User: The target is a cyclic nucleotide-binding domain-containing protein from Hyphomicrobiales.

Target sequence: MNRLTFRKGETISQRDTALTSLMIGRSGVVAIDERDDNETLELSRLAPGDFFGERGVLLGALEFADYRALTAAVIYEVPKDKIAQIMRERPAIAEELALLLDNRTRAEEALHRDDHPHASAHQLALSKRIRQLSMV

Starting minibinder: HPGTIEVEVEVEGFTYTLIYDSEADTLTFSIRDEDGEEVSRTYPGPGALREIYADIRNNNPDITEEEFENLKAIVRYLFLIIILALAEQL

Folding the sequences together gives this model.
Amino acid sequence: MNRLTFRKGETISQRDTALTSLMIGRSGVVAIDERDDNETLELSRLAPGDFFGERGVLLGALEFADYRALTAAVIYEVPKDKIAQIMRERPAIAEELALLLDNRTRAEEALHRDDHPHASAHQLALSKRIRQLSMV
Amino acid sequence: HPGTIEVEVEVEGFTYTLIYDSEADTLTFSIRDEDGEEVSRTYPGPGALREIYADIRNNNPDITEEEFENLKAIVRYLFLIIILALAEQL
Repeated sequence: MNRLTFRKGETISQRDTALTSLMIGRSGVVAIDERDDNETLELSRLAPGDFFGERGVLLGALEFADYRALTAAVIYEVPKDKIAQIMRERPAIAEELALLLDNRTRAEEALHRDDHPHASAHQLALSKRIRQLSMV
Repeated sequence: HPGTIEVEVEVEGFTYTLIYDSEADTLTFSIRDEDGEEVSRTYPGPGALREIYADIRNNNPDITEEEFENLKAIVRYLFLIIILALAEQL
């Protein structure tokens, strides 16, 4: 398992990168930024418990956005070969993970429409609560 | 022997636990309050998270949308940590 740490403002992943790991937020807030030639637009935020990188892991696709540490952040990496092994060996867990990934796609579509202030408030509240988590 | 993976988090006096049993391929979700009173249920097969969410809503009719979204986020987090733990065993 790789545990990655980032300081506030650091870039976690740039767009047009094919991620080869599922990236799971352990602590901190991650901003999802869309860039065009002249400006950056924050599309959404990821709180602890959110994830990204599923497009690269499942499809080999490039990320369409930049991921930036909005606060100091810790990210866990799960390599695609381990995801594939879980998917083959654990049918119930595999189907549950697939449902979670499908729900993420629908949430991303909603965020693109008009979701700036409400998403931020929700993510902040969860981030505070998850900071008290311990892992055995 | 693959065993069980148990993950828990404490939020505002409540302890939320998710247990994966690799032999049965099931998830068990528990909530324990600060007095030690606990409710627990095992969810077999596909759609376990959805059934957890349905149970939460059905047994808590006064739950606010914010509270419900927070509980779903807690369950999602616990599930992803189980995925991480499984990947480390492989």

The structures and binding outcomes here are all predictions, with no measurements behind them. What happens with V to D at position 11 and G to E at position 47 of the binder?

Advisor: This variant is predicted to bind far more weakly, so the start remains the current lead. Binder V11 has no steady target contact, while the backbone of G47 hydrogen bonds to target E96. The variant cannot be placed reliably. A glutamate may repel E96, or aspartate may destabilize the first strand.

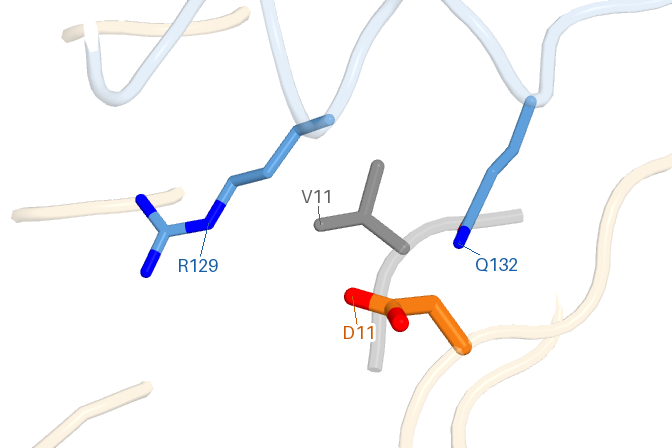
V to D at position 11, laid onto the earlier pose near target R129 and Q132, with the old side chain gray, the new one orange and target residues blue. These views use one predicted model apiece and draw its polar contacts as dashes; only those that persist from model to model count as bonds in the text.

User: What about E to T at position 8 with L to V at position 84?

Advisor: The pair is predicted to improve binding and becomes the current lead. Strand position 8 has no lasting contact either way. In the binder's second helix, V84 keeps leucine's contacts with target M1 and Y76 and adds I24, while binder Y77 gains target P48. The smaller side chain may fit this hydrophobic patch better, though neither edit is isolated.

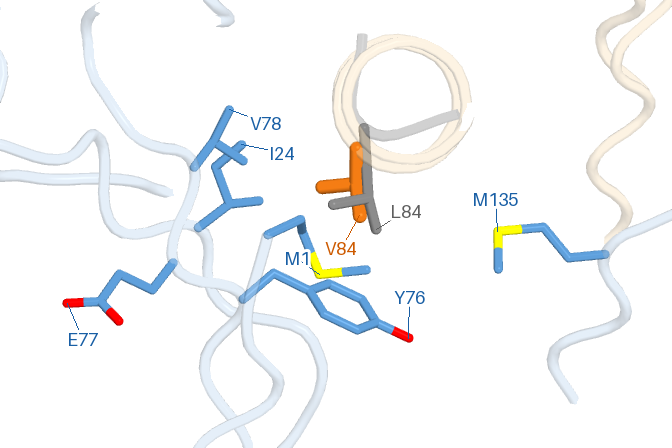
L to V at position 84, among target M1, I24, Y76 and V78.

User: And P to I at position 46, Y to V at position 77 and L to Y at position 86?

Advisor: Together they are predicted to impair binding severely, and are dropped. In the current lead, binder P46 rests on target E95, binder L86 meets target I86, and binder Y77 hydrogen bonds to target R26 while covering P48 and G49. Valine cannot make that bond, but with no dependable model of the variant complex, the cause stays uncertain.

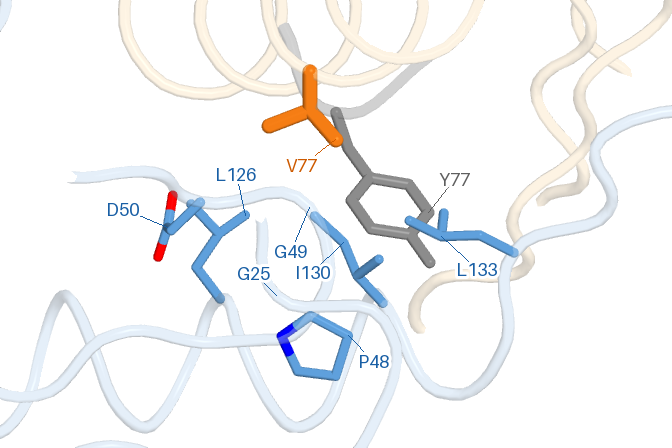
Y to V at position 77, near target P48, G49 and D50.

User: How does P to A at position 46 fare alone?

Advisor: It is predicted to be harmless, with no gain, so proline stays. Alanine keeps the loop against target E95 and adds packing and a backbone hydrogen bond with A92. Those additions may only offset the loss of proline's rigidity.

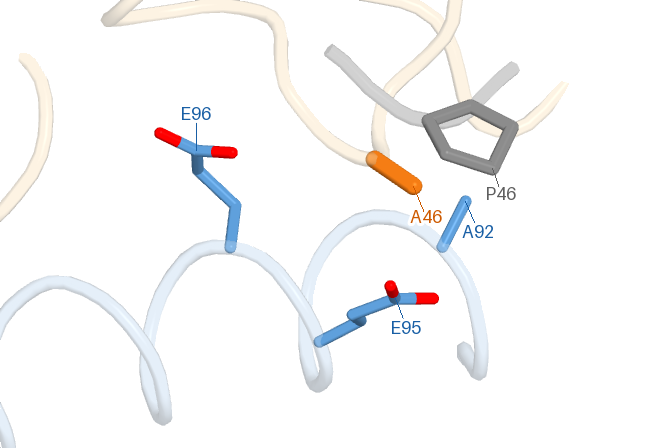
P to A at position 46, beside target A92, E95 and E96.

User: What of E to Y at position 69 with L to W at position 90?

Advisor: These edits are predicted to weaken binding and are not kept. Binder Y69 only grazes target A119, where glutamate had no steady partner. At the binder's tip, W90 retains target K82, Q85 and I86 and reaches E89 and R90. However, the binder shifts and its I83 loses target I93, so the bulky ring may gain contacts at the expense of the helix's fit.

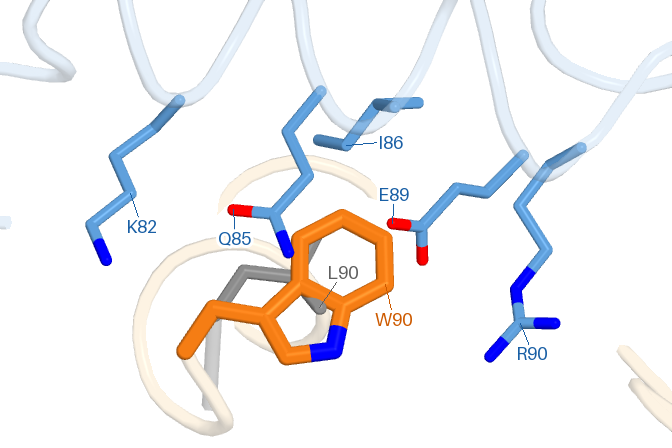
L to W at position 90, with target K82, Q85, I86, E89 and R90.

User: What follows from E to S at position 12, R to N at position 50 and L to F at position 80?

Advisor: Predicted binding is about the same, and the current lead stands. Binder S12 picks up target Q123, and binder N50 brushes target L99. Binder F80 keeps target I24, F51 and L100 and adds L97, while binder I83 trades target I93 and L97 for I86. The hydrophobic patch seems to accept a ring by rearranging its packing.

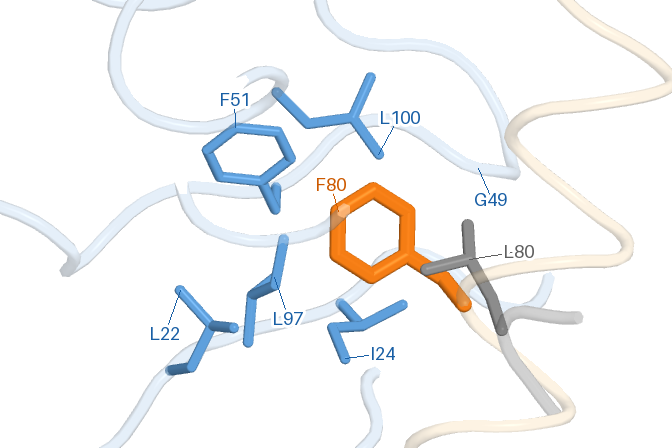
L to F at position 80, among target I24, F51, L97 and L100.

User: How about R to D at position 76 and I to D at position 81?

Advisor: The variant is predicted to bind more weakly and is set aside. Position 76 still touches target L100, while position 81 exchanges packing on target Y76 for a salt bridge with R26, and the binder moves. That bridge may not repay the lost hydrophobic contact, and an acid at 76 may sit poorly near target D50.

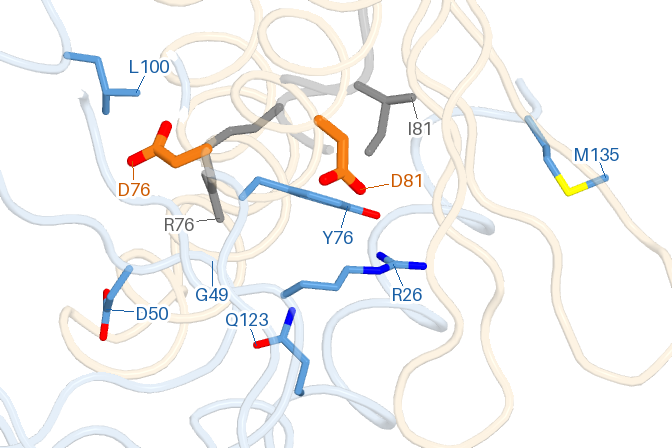
R to D at position 76 and I to D at position 81, near target R26, D50, Y76 and L100.

User: And E to K at position 69?

Advisor: This edit is predicted to be neutral for binding and is not carried forward. Lysine reaches target H122, where glutamate had no steady contact, but this helix position seems to care little about charge.

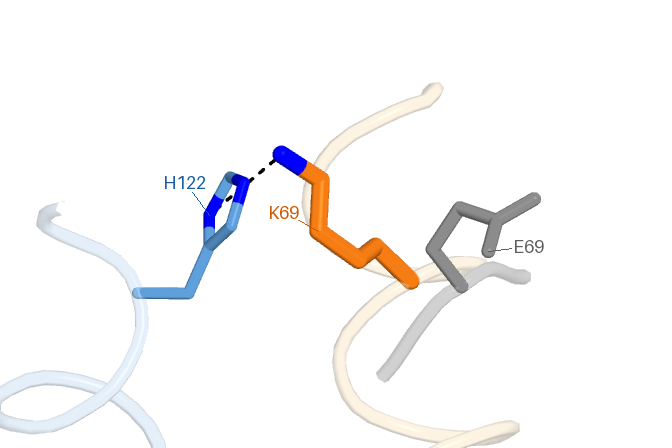
E to K at position 69, beside target H122.

User: What does I to M at position 83 do?

Advisor: It is predicted to be harmful, so isoleucine stays. In the second helix, isoleucine sits against target I93 and L97. Methionine keeps L97 but turns from I93 to the target's V78, I83 and I86 as the binder repositions. The branched shape probably suits this site better than a long, flexible chain, even one that touches more residues.

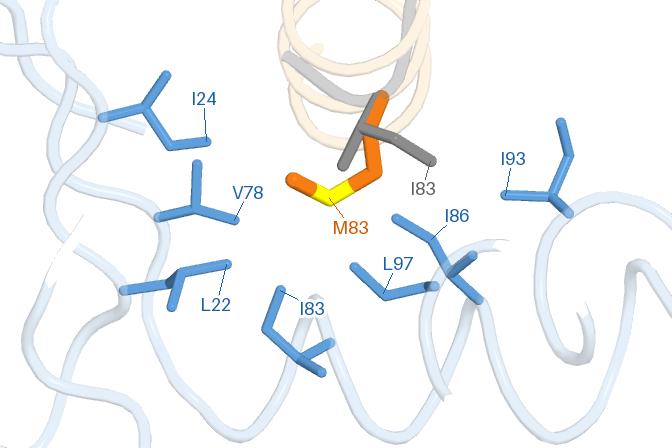
I to M at position 83, among target V78, I83, I86, I93 and L97.

User: What about Y to R at position 20 with P to L at position 46?

Advisor: The combination is predicted to impair binding and is dropped. Binder Y20, on the second strand, lies against target R90 and I93. Arginine keeps I93 but brings a positive charge close to R90, and binder D25 loses its hold on target A92. Binder L46 still meets target E95. Charge repulsion is plausible, though the leucine may contribute.

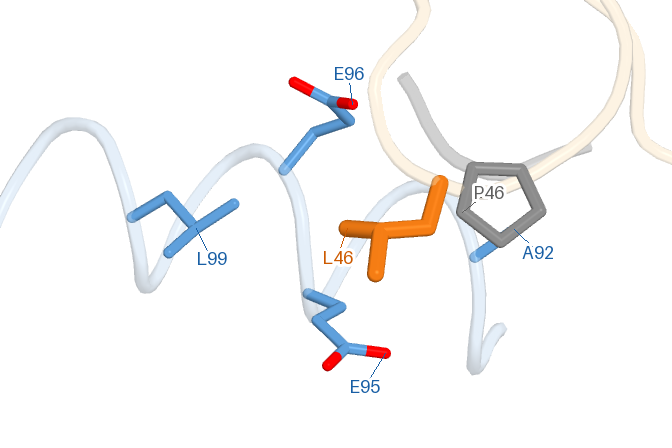
P to L at position 46, near target A92, E95, E96 and L99.

User: And D to E at position 25, R to K at position 41 and I to M at position 81?

Advisor: This variant is predicted to bind more tightly and becomes the current lead. On the third strand, binder E25 keeps target R90 and the hydrogen bond to A92's backbone, and adds P91. Binder M81 keeps target Y76 and adds L133, while position 41 has no steady contact either way. Binder A87 gains target M1 and V78, though binder I83 loses target I93. Longer reach at 25 or 81 may help, but the credit cannot be divided.

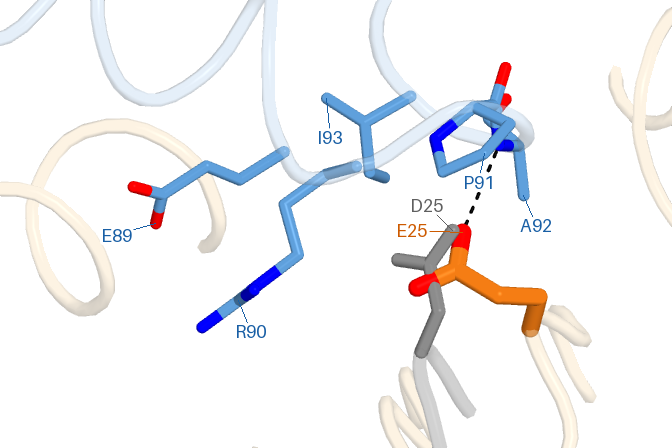
D to E at position 25, beside target R90, P91 and A92.

User: What happens with E to D at position 25 and V to L at position 84?

Advisor: Restoring these starting residues is predicted to weaken binding, so E25 and V84 stay. Binder D25 holds target A92 but loses R90 and P91. Leucine meets the same target residues as valine, yet the binder shifts and its L80, M81 and A87 lose target G49, Y76 and M1, respectively. Extra bulk at 84 may lift the helix, although the shorter acid could also matter.

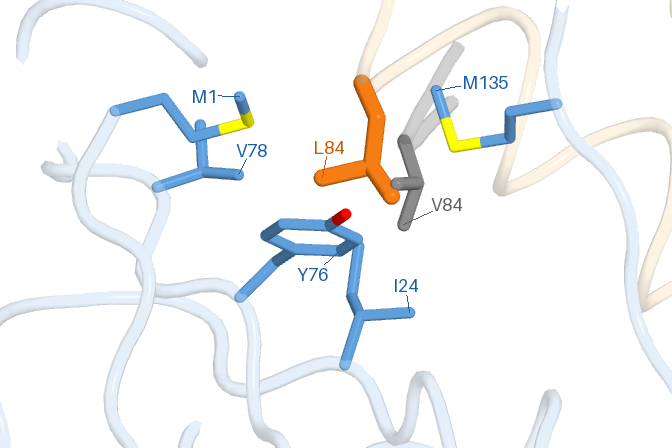
V to L at position 84, among target M1, I24 and Y76.

User: How does P to K at position 46 fare?

Advisor: Binding is predicted to change little, and proline is retained. Lysine adds a salt bridge to the existing contact with target E95, but binder E25 loses target R90 and binder A87 loses target V78. A surface charge pair competes with water and may be worth little here.

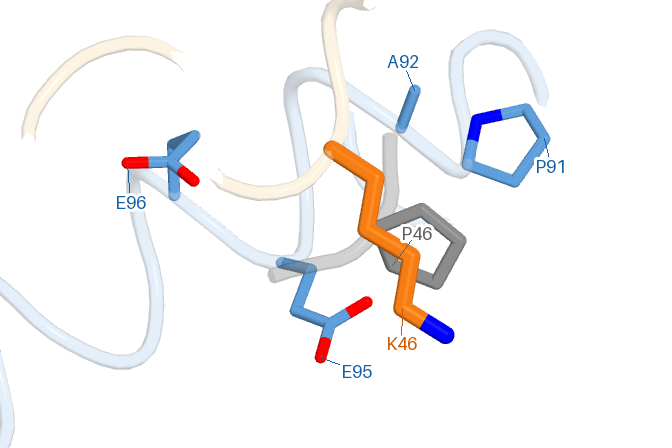
P to K at position 46, near target A92, E95 and E96.

User: And E to K at position 10?

Advisor: The edit is predicted to be harmless, and the current lead is unchanged. Neither side chain engages the target consistently from this spot on the first strand, which probably explains the indifference.

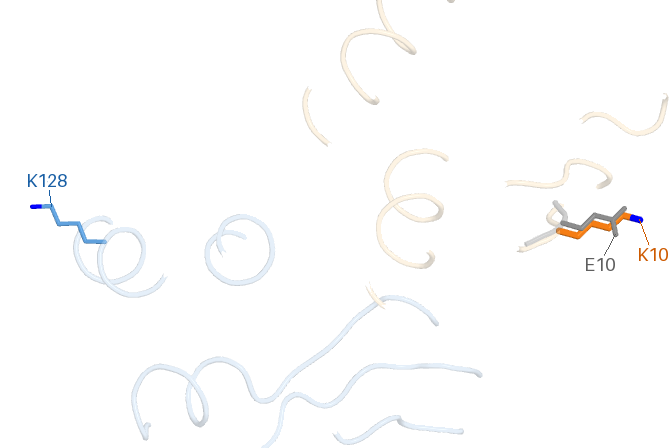
E to K at position 10, with target K128.

User: What does A to L at position 87 do?

Advisor: It is predicted to weaken binding greatly, so alanine stays. Binder A87 fits against target M1 and V78. Leucine also reaches K82 and I86, but the binder is displaced, and its L90 loses both the backbone hydrogen bond to target K82 and contact with Q85. There appears to be room for only a small side chain on this turn of the helix.

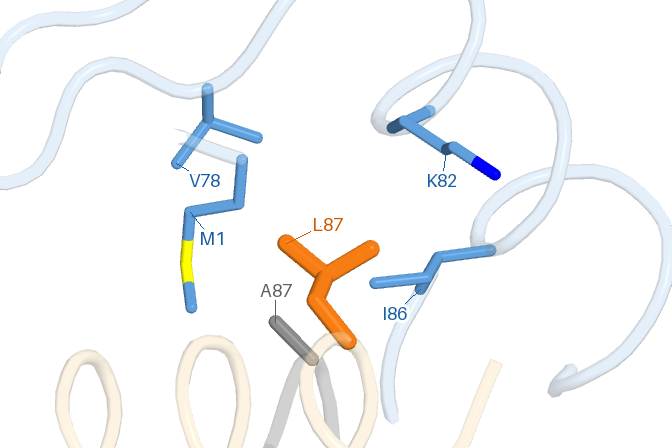
A to L at position 87, among target M1, V78, K82 and I86.

User: What of Y to D at position 20 with N to S at position 70?

Advisor: The variant is predicted to bind about as well and is not adopted. Binder D20 keeps target I93 and replaces packing on R90 with a salt bridge, while binder E25 loses target R90 and P91. Position 70 has no steady partner before or after. The gains and losses may cancel.

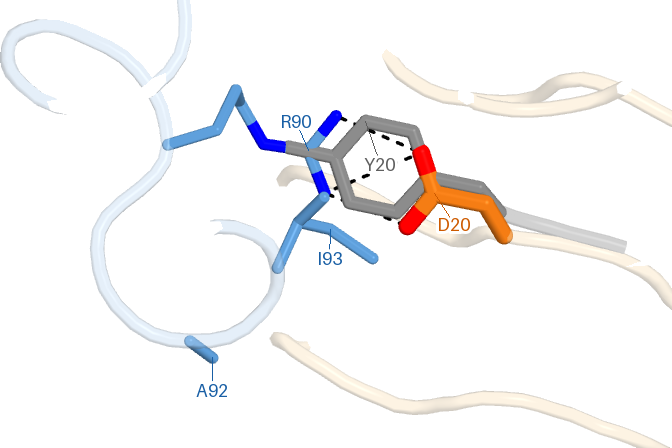
Y to D at position 20, beside target R90, A92 and I93.

User: How about G to T at position 45?

Advisor: This edit is predicted to strengthen binding and joins the current lead. Glycine only skims target A92, whereas threonine settles against it. As the binder shifts, its P46 also gains A92 and its L90 gains target I86, although its E25 gives up target R90, P91 and the hydrogen bond to A92. Threonine may both fill a gap and stiffen the loop.

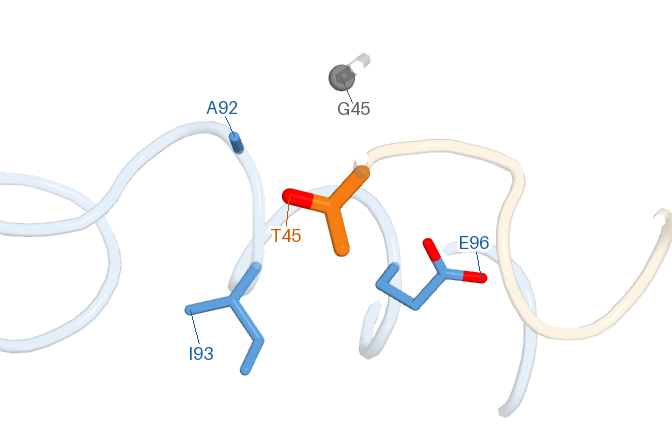
G to T at position 45, near target A92, I93 and E96.

User: And R to E at position 76 with M to A at position 81?

Advisor: The pair is predicted to be harmful and is not kept. Binder R76 forms a salt bridge with target D50 and a hydrogen bond to G49's backbone. Glutamate loses both, keeping target L100 and pairing with R104 instead. Alanine at 81 leaves target Y76 for M135. As with the two aspartates, both positions change at once, so either loss could be responsible.

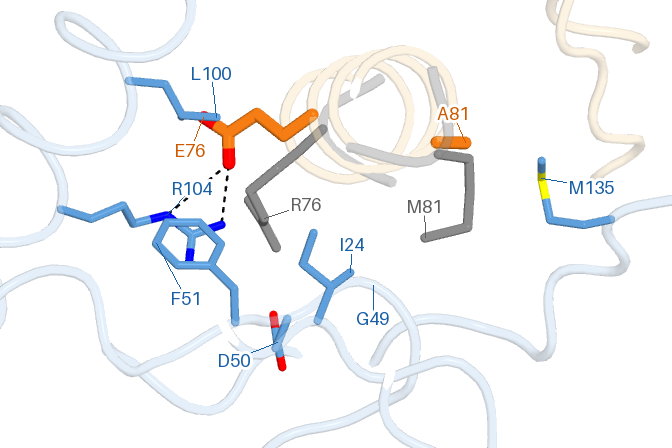
R to E at position 76 and M to A at position 81, near target G49, D50, L100, R104 and M135.

User: Which design comes out best, and what does this target want?

Advisor: The best carries E to T at position 8, D to E at position 25, R to K at position 41, G to T at position 45, I to M at position 81 and L to V at position 84. It is predicted to bind far more tightly than the start, with a confidently modelled interface.

Final sequence: HPGTIEVTVEVEGFTYTLIYDSEAETLTFSIRDEDGEEVSKTYPTPGALREIYADIRNNNPDITEEEFENLKAIVRYLFLMIIVALAEQL

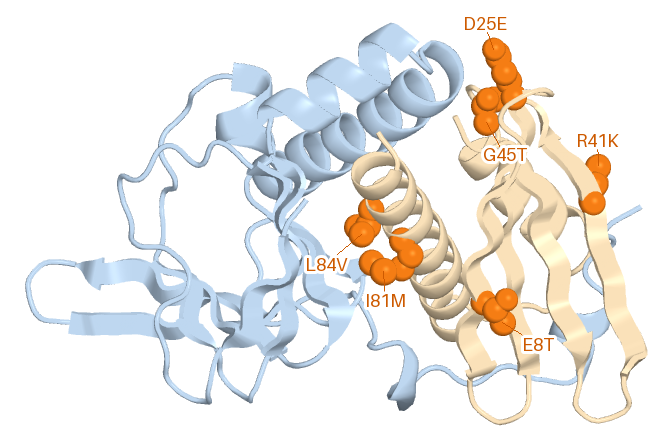
The final complex, with the target pale blue, the binder pale orange and side chains that differ from the start as orange spheres.

The predictions favor a hydrophobic face on the binder's second helix, where F79, L80, I83 and V84 cover target M1, I24, F51, Y76, I93, L97 and L100. Shape matters: position 83 prefers isoleucine to methionine, 87 prefers alanine to leucine, and 80 appears to tolerate phenylalanine. Valine at 84 and methionine at 81 are favored too, though only in combination with other edits.

Around that face, binder R76 pairs with target D50, binder Y77 hydrogen bonds to target R26, and the backbone of binder L90 holds target K82. The backbone of binder positions 47 to 49 binds target E96 in the models, with threonine favored at 45 against target A92. Position 46 accepts alanine or lysine, and positions 10 and 69 accept a charge reversal.

The predictions argue most clearly against bulk at 87. Less certainly, because those edits come in groups, they disfavor acids at 11, 47, 76 and 81, arginine at 20, tryptophan at 90 and removing the tyrosine at 77. An added contact or salt bridge is not enough in itself to improve predicted binding.